# An antibody Fv against a bacterial DUF6429 protein

The starting Fv sits across a loop running from E49 to I55 of the target, a bacterial DUF6429 domain-containing protein. All structures and binding effects here are model predictions, not experimental findings.

Target: MEYDKDKVDEMTLALMFLVTSKQGDGGKAWRAFDLQTLHRLHAKGWLGEPKSREILVPVTPEGMKKAEELFRKHFQT

Starting design: VH: QVQLLESGGGLVQPGGSLRLSCAASGFDFSDYEMSWVRQAPGKGLEWVSGIDLLGSDKYYADSVKGRFTISRDNSKNTLYLQMNSLRAEDTAVYYCARTTFDPSASGWFDYWGQGTLVTVSS VL: QSVLTQPPSASGTPGQRVTISCSGSSSNIGARAVSWYQQLPGTAPKLLIYKNNERPSGVPDRFSGSKSGTSASLAISGLQSEDEADYYCSAIDSSTLVDVFGGGTKLTVL

This is the structural model for those sequences.
Amino acid sequence: MEYDKDKVDEMTLALMFLVTSKQGDGGKAWRAFDLQTLHRLHAKGWLGEPKSREILVPVTPEGMKKAEELFRKHFQT
Amino acid sequence: QVQLLESGGGLVQPGGSLRLSCAASGFDFSDYEMSWVRQAPGKGLEWVSGIDLLGSDKYYADSVKGRFTISRDNSKNTLYLQMNSLRAEDTAVYYCARTTFDPSASGWFDYWGQGTLVTVSS
Amino acid sequence: QSVLTQPPSASGTPGQRVTISCSGSSSNIGARAVSWYQQLPGTAPKLLIYKNNERPSGVPDRFSGSKSGTSASLAISGLQSEDEADYYCSAIDSSTLVDVFGGGTKLTVL
Repeated sequence: MEYDKDKVDEMTLALMFLVTSKQGDGGKAWRAFDLQTLHRLHAKGWLGEPKSREILVPVTPEGMKKAEELFRKHFQT
Repeated sequence: QVQLLESGGGLVQPGGSLRLSCAASGFDFSDYEMSWVRQAPGKGLEWVSGIDLLGSDKYYADSVKGRFTISRDNSKNTLYLQMNSLRAEDTAVYYCARTTFDPSASGWFDYWGQGTLVTVSS
Repeated sequence: QSVLTQPPSASGTPGQRVTISCSGSSSNIGARAVSWYQQLPGTAPKLLIYKNNERPSGVPDRFSGSKSGTSASLAISGLQSEDEADYYCSAIDSSTLVDVFGGGTKLTVL
């Protein structure tokens, strides 16, 4: 099935806002998504490198800010 | 449709080296982790090594650490295993396997090659 | 020798139900999903069960898997002569991040 990967990436990061724990300036989130999407989020500078065998993925400081921004944009009333 | 074809096995003396290759076709090789699994004659399966889809993370069984190096060339759809300092106990059929993971980081080997025999004997 | 413990052999007659156990620990079976492999004589292994109890396409529903705590089980109902094979369980160890296998169970169909 063909789909808009950039929209998937933004919605994925938005939902990660709910499952990210703050650590220092960044965070950690349950991986819980397909690795291809997580690698694209890494390439965008929002995640640290996803690892297939690990259940947590690092979220960068930029990723933390972007996750909250996108969550508020799409889901906050 | 998924095909994995190992090559490079043979007879080698203890202390020698050998390089295995696994040619992949029928799927997007760069989307999958790959593993080597071996089976000594008359024995069970032993996982040897795995490598992530980018080639940046490499995992090894304790029995081969420091002697074996896994690598991949995604432009050639090929997985490699460089085996150095070979021992008699490394004698086995070596299988190439494709590894799939779910989002919770559990994994399984969904496709296997037919294997290549490595014999380490003086 | 093997990290996961399986009985070395099992047997049954055609039509019977046979189970094969796989015992592990909190860091492997207790933490990550189990997969099972069938190896027919002289052939490469084939995926039989993944995610504890899922069957890939082409695997008959008489093969089923389950997991409880740190143990897993493969069940084969309606046993057939072509089920005579070696069966292996596997999981990732969450502490070391390597894959581990059971020692294998040779199933004989009497």

Numbering is sequential along each chain. Binder residues are marked VH or VL, and unmarked residues belong to the target.

Both chains surround R53, which forms salt bridges with VH E33 and VL D99. CDR-H1 reaches Q36 on a helix, CDR-H2 spans H39, E49 and K51, and CDR-H3 lies between R31–F33 and S52–I55. Each variant is built on and compared with the reference, the best design so far.

## CDR-H2, CDR-H3 and CDR-L3

VH L53 rests against H39, VH S56 hydrogen-bonds to E49, and VH F101 lies against S52 and R53. Do VH L53Q, S56N and F101N leave the target bound more firmly?

No, about as firmly in the prediction, so the reference stays. The pose shifts: VH Q53 grazes L35, VH N56 meets H39, and VH N101 has no steady partner. New packing by VH D52 and VH L54 on the helix may offset lost hydrogen bonds to Q36, E49 and S52.

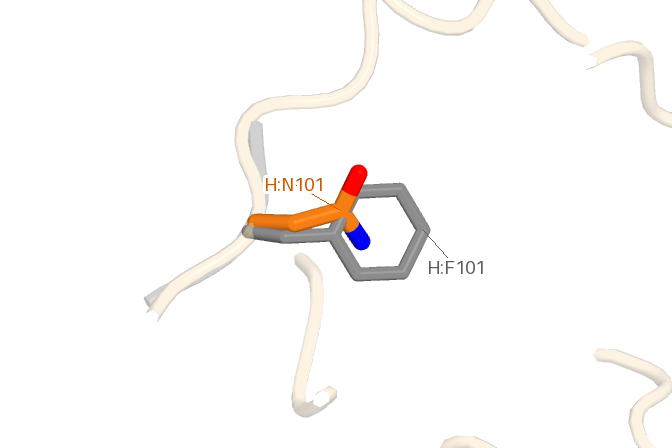
VH F101N with the old binder overlaid on the new pose, old side chain gray and new orange; target residues, blue elsewhere, are too distant to draw. The close-ups each come from a single predicted structure, whose polar contacts are dashed; the text follows the consensus of the predictions, so the two can differ.

The backbone of VH D102 hydrogen-bonds to R31, VH S104 grazes R31 and I55, and VL D99 pairs with R53. Do VH D102V, VH S104L and VL D99E strengthen binding?

No, predicted binding weakens. The variant cannot be placed reliably, so contacts offer no explanation.

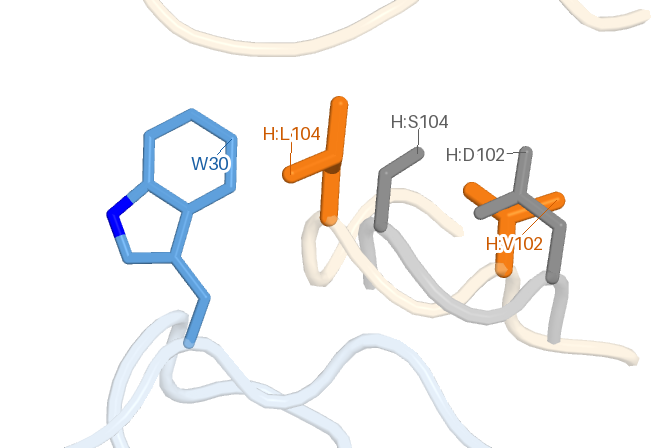
VH S104L and D102V, with target W30.

VH A105 nestles against R53, E54 and I55, while VL D99 bridges to R53. Is the variant with VH A105D and VL D99E better, worse or the same?

Worse, by prediction, again without a dependable pose. A carboxylate near E54 could be unwelcome, but VL D99E, shared with the previous variant, is also a suspect.

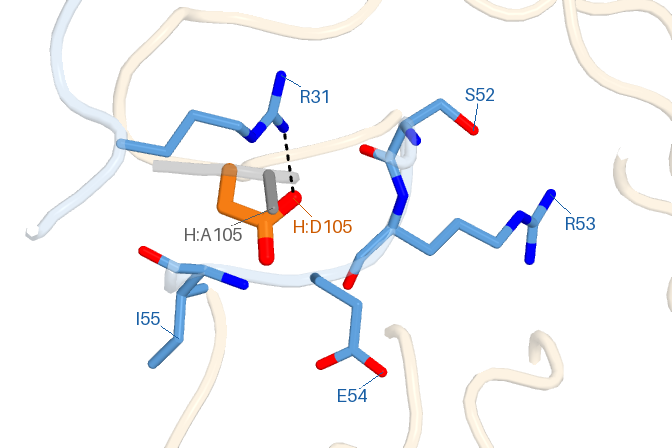
VH A105D, with target R31 and S52–I55.

VH S56 hydrogen-bonds to E49. VH P103 touches A32 and F33, and its backbone hydrogen-bonds to R31 and A32. Do VH S56N and P103T give better affinity?

Yes, predicted affinity is better, and this becomes the reference. VH N56 keeps the E49 bond and adds packing there. VH T103 retains the A32 and F33 contacts without the backbone bonds, and VH D31 loses its bond to Q36. Fuller contact with E49 may help, though neither mutation is isolated.

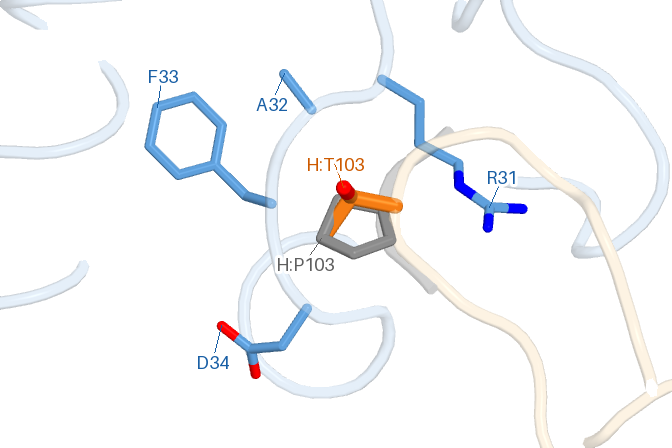
VH P103T, with target R31–D34.

## The E49–I55 loop and Q36

VH D52 sits near the like-charged E49, and VH Y59 leans on R53. Do VH D52Y and Y59F hold the target more firmly?

No, less firmly in the model. VH Y52 covers E49 through S52 and hydrogen-bonds to the P50 backbone, while VH F59 still meets R53. However, VH L54 and VH N56 lose their packing against E49, suggesting that the new ring displaces useful neighbors.

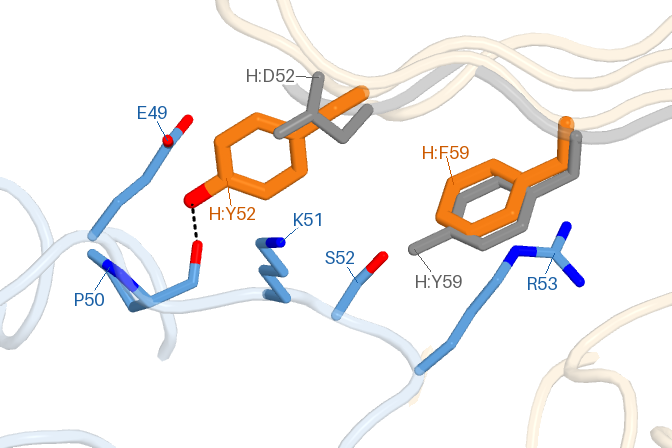
VH D52Y and Y59F, with target E49–R53.

VH D31 touches Q36, and VH S104 only brushes R31 and I55. Do VH D31P and S104E strengthen binding?

No, computed binding stays about the same, and the reference stands. Both new residues keep the old contacts, so these positions seem fairly tolerant.

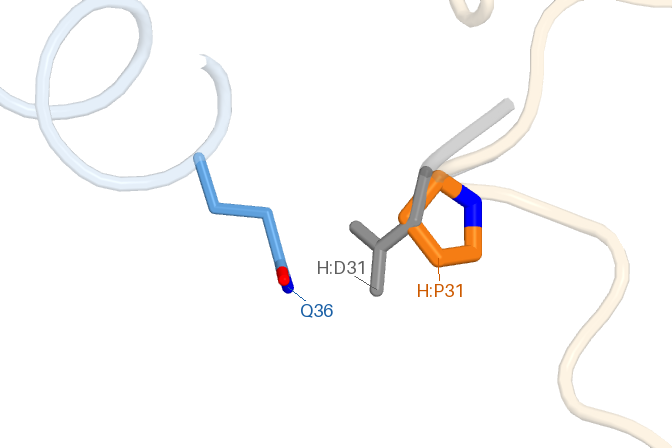
VH D31P, with target Q36.

VH Y59 lies against R53, VH A105 against R53–I55, and VL R32 hydrogen-bonds to the R53 backbone. Is the variant with VH Y59D, VH A105W and VL R32D better, worse or the same?

Far worse, as modelled, with no trustworthy pose. Tryptophan may overfill the alanine's space, and short aspartates may fail to reach R53, but the effects cannot be separated.

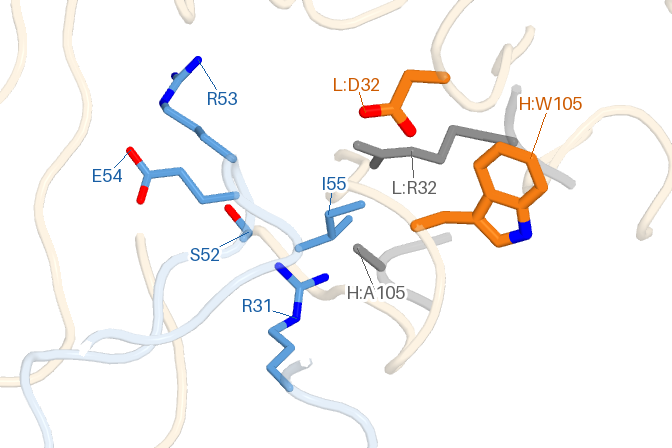
VH A105W and VL R32D, with target R31 and S52–I55.

VH D31 contacts Q36, and VH A105 fits against R53–I55. Do VH D31E and A105R give better affinity?

No, expected affinity is poorer. VH E31 only skims Q36. VH R105 keeps the alanine's contacts but brings positive charge near R31, whose bond to the VH D102 backbone disappears. Crowding and repulsion are plausible causes.

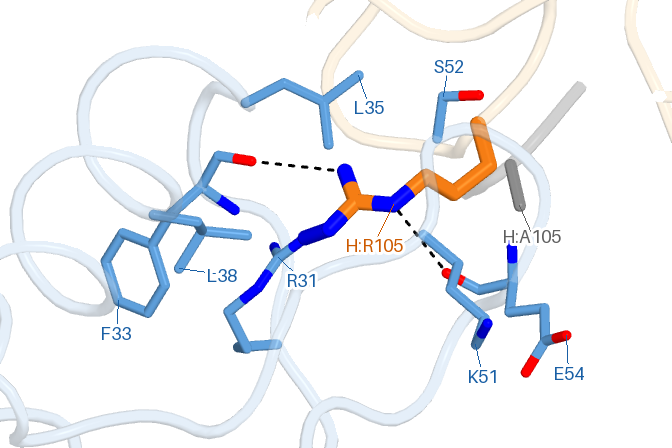
VH A105R, with target residues including R31, F33, S52 and E54.

## The helix and the surroundings of R53

VH E33 forms a salt bridge with R53, VH L53 now just grazes L35 and H39, and VL V98 brushes R53. Do VH E33D, VH L53M and VL V98L leave the target bound more firmly?

Yes, more firmly in the prediction, making this the reference. VH D33 trades the salt bridge for a hydrogen bond to S52, and VH M53 settles against L35 and H39. VL L98 remains peripheral, and VH L54 loses contact with E49. Flexible methionine may fit the helix better, although the credit belongs to the set.

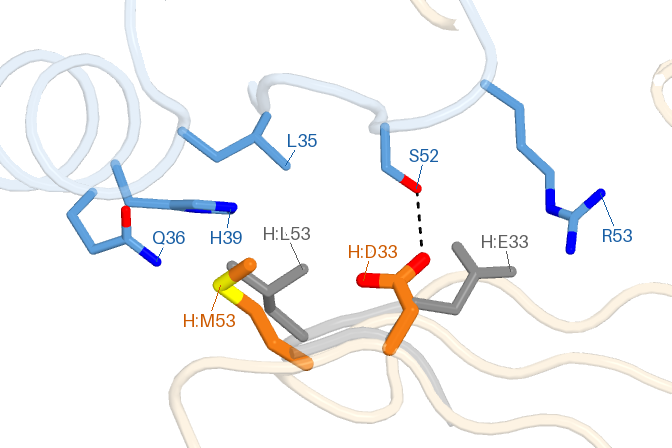
VH L53M and E33D, with target L35, Q36, H39, S52 and R53.

VH D52 still lies near E49, and VL R32 bonds to the R53 backbone. Do VH D52N and VL R32Y strengthen binding?

No, predicted binding becomes much weaker. VH N52 hydrogen-bonds to E49, VL Y32 keeps the backbone bond, and VH F101 gains L35, while VH N56 loses its packing against E49. These contacts do not explain so large a drop.

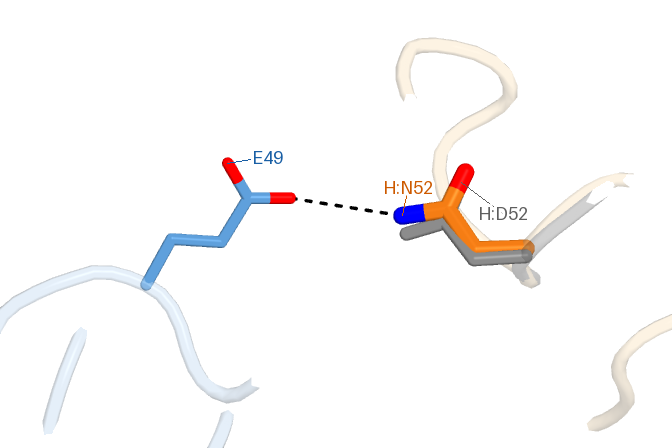
VH D52N, with target E49.

VH S35 scarcely reaches R53, and VH T103 rests on A32 and F33. Is the VH S35W and T103I variant better, worse or the same?

Worse, the model predicts. VH I103 keeps the threonine's partners, VH W35 and VL I92 now press against R53, and VH F101 reaches L35. The added contacts do not account for the loss, though tryptophan might strain the Fv near the junction of its chains.

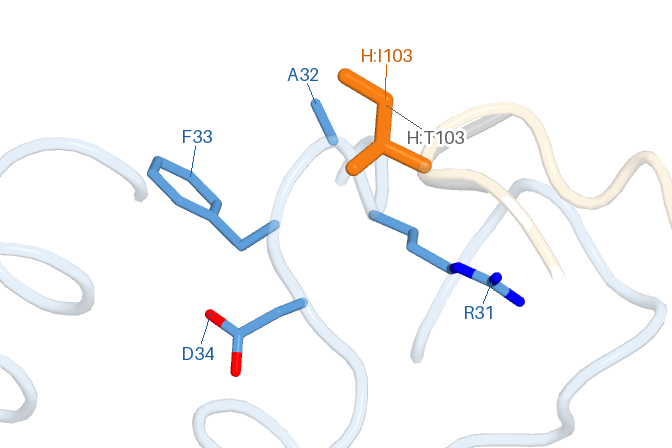
VH T103I, with target R31–D34.

VH N56 bonds to and lies against E49, VH T103 contacts A32 and F33, and VH A105 meets R53–I55. Do VH N56S, T103Q and A105G give better affinity?

No, computed affinity is poorer. VH Q103 adds a backbone bond to R31, but VH S56 keeps only the hydrogen bond, and VH G105 makes merely glancing contacts. Losing packing at both sites probably outweighs the gain.

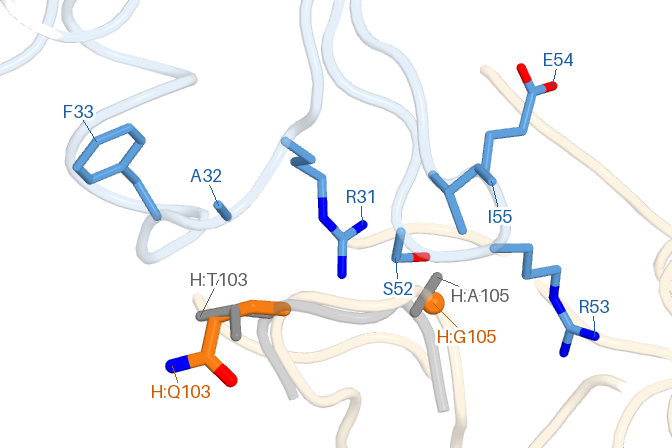
VH A105G and T103Q, with target R31–F33 and S52–I55.

## E49, K51 and the heavy-chain loops

In this reference, the VH D31 backbone bonds to Q36, and VH D57 forms a salt bridge with K51 while sitting near E49. Do VH D31N and D57Y hold the target more firmly?

Yes, more firmly as modelled, and both carry forward. VH N31 touches Q36 without that bond, VH Y57 lies across E49 and K51, and VH L54 regains E49. A neutral ring can plausibly cover these oppositely charged neighbors without repelling either.

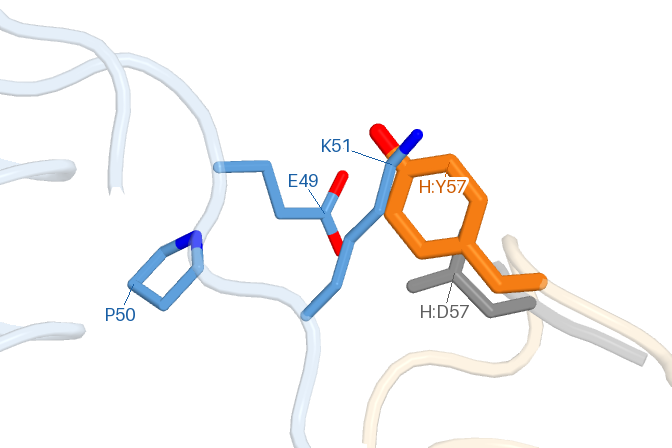
VH D57Y, with target E49, P50 and K51.

VH N56 bonds to E49, VH Y57 covers E49 and K51, and VL D99 pairs with R53. Do VH N56P, VH Y57G and VL D99N strengthen binding?

No, binding is predicted to weaken. VH P56 touches E49 but cannot donate a hydrogen bond, VH G57 has no lasting contact, and VH L54 leaves E49. VL N99 reduces the salt bridge to a hydrogen bond. Any of these losses could contribute.

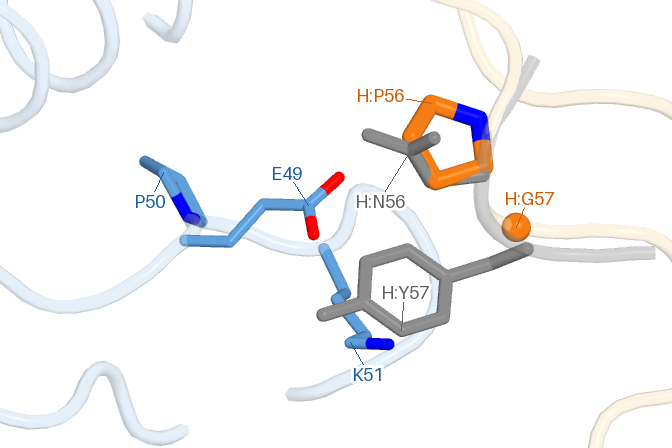
VH N56P and Y57G, with target E49, P50 and K51.

VH N56 engages E49, VH Y57 spans E49 and K51, and VH Y59 flanks R53. Is the VH N56S, Y57R and Y59H variant better, worse or the same?

Worse, by prediction. VH H59 still touches R53, but VH S56 gives up packing, and VH R57 sets positive charge against K51. Repulsion and thinner coverage of E49 are likely reasons.

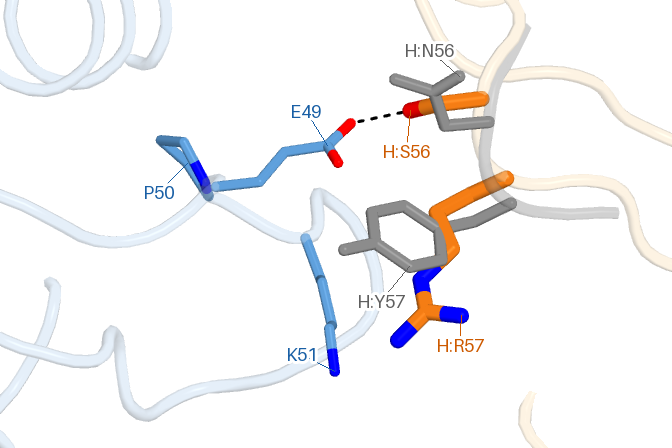
VH Y57R and N56S, with target E49, P50 and K51.

VH D33 hydrogen-bonds to S52, and VH F101 rests against S52 and R53. Do VH D33F and F101Y give better affinity?

No, expected affinity is poorer. VH F33 leans on R53, VH Y101 adds an L35 contact and a hydrogen bond to R53, and VH D52 takes over bonding to S52. The contacts leave this unexplained, though removing an acid near R53 may be costly.

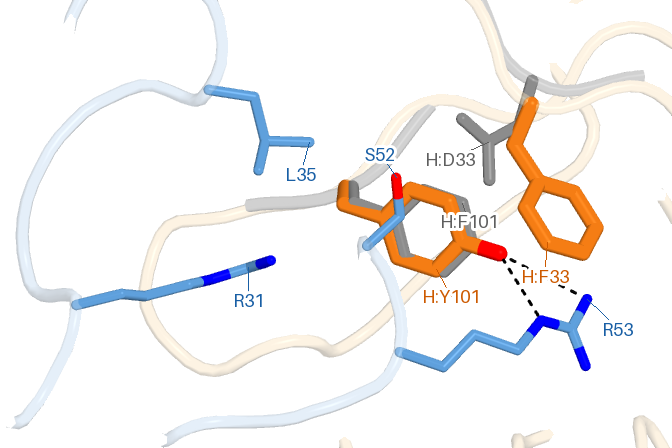
VH F101Y and D33F, with target R31, L35, S52 and R53.

VH N31 touches Q36, VH M53 lies against L35 and H39, and VH F101 against S52 and R53. Do VH N31H, M53T and F101H leave the target bound more firmly?

No, less firmly in the model. VH H31 and VH T53 hydrogen-bond to Q36 and H39 respectively, and VH H101 keeps the ring's partners. The new bonds may not repay the reduced hydrophobic contact, including the loss of L35.

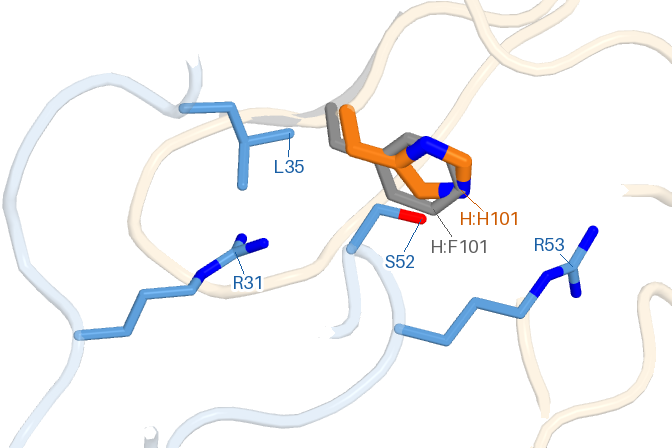
VH F101H, with target R31, L35, S52 and R53.

VH Y57 covers E49 and K51, and VH T103 meets A32 and F33. Does reverting them with VH Y57D and T103P strengthen binding?

No, predicted binding weakens. The K51 salt bridge and a backbone bond to R31 return, but so does negative charge beside E49. This fits the earlier gains without showing which position matters more.

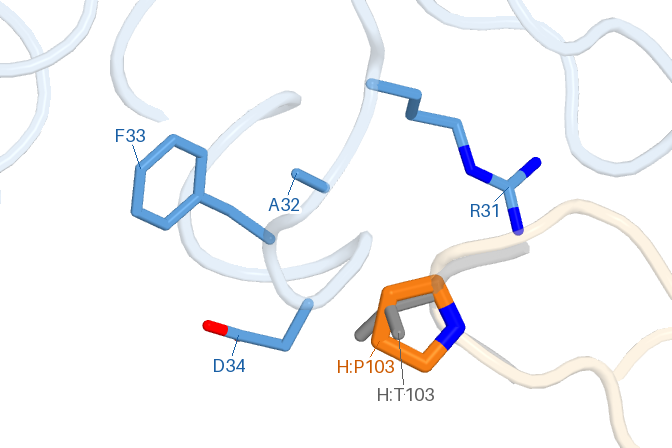
VH T103P, with target R31–D34.

## The whole interface

The best design carries VH D31N, E33D, L53M, S56N, D57Y and P103T, plus VL V98L. It is predicted to bind far better than the start, with moderate confidence in the modelled interface.

Final design: VH: QVQLLESGGGLVQPGGSLRLSCAASGFDFSNYDMSWVRQAPGKGLEWVSGIDMLGNYKYYADSVKGRFTISRDNSKNTLYLQMNSLRAEDTAVYYCARTTFDTSASGWFDYWGQGTLVTVSS VL: QSVLTQPPSASGTPGQRVTISCSGSSSNIGARAVSWYQQLPGTAPKLLIYKNNERPSGVPDRFSGSKSGTSASLAISGLQSEDEADYYCSAIDSSTLLDVFGGGTKLTVL

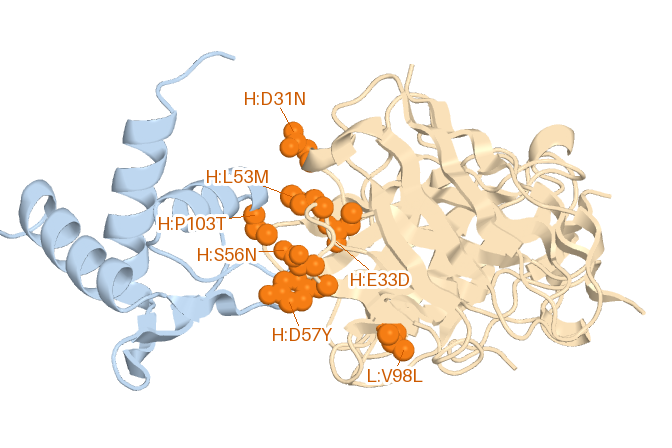
The final complex, with target pale blue, binder pale orange and side chains that differ from the start as orange spheres.

The predictions favor enclosing R53 with aromatic rings at VH 59 and 101, a salt bridge from VL D99, and hydrogen bonds involving VL R32 and the VL L97 backbone. Nearby, they favor a short acid at VH 33 for S52 and a small alanine at VH 105.

E49 and K51 appear to suit a hydrogen-bonding amide at VH 56 and a neutral aromatic at VH 57. Flexible, hydrophobic VH M53 suits L35 and H39, and compact VH T103 suits A32 and F33. VH 31 and 104 look more forgiving.

Because the mutations came in groups, these preferences are inferences. The predictions argue against charge at VH 57, bulk, charge or glycine at VH 105, and large rings at VH 33, 35 or 52. They also favor keeping VH D52, despite nearby E49, along with VL R32 and VL D99: every variant that replaced any of them is predicted to bind less well.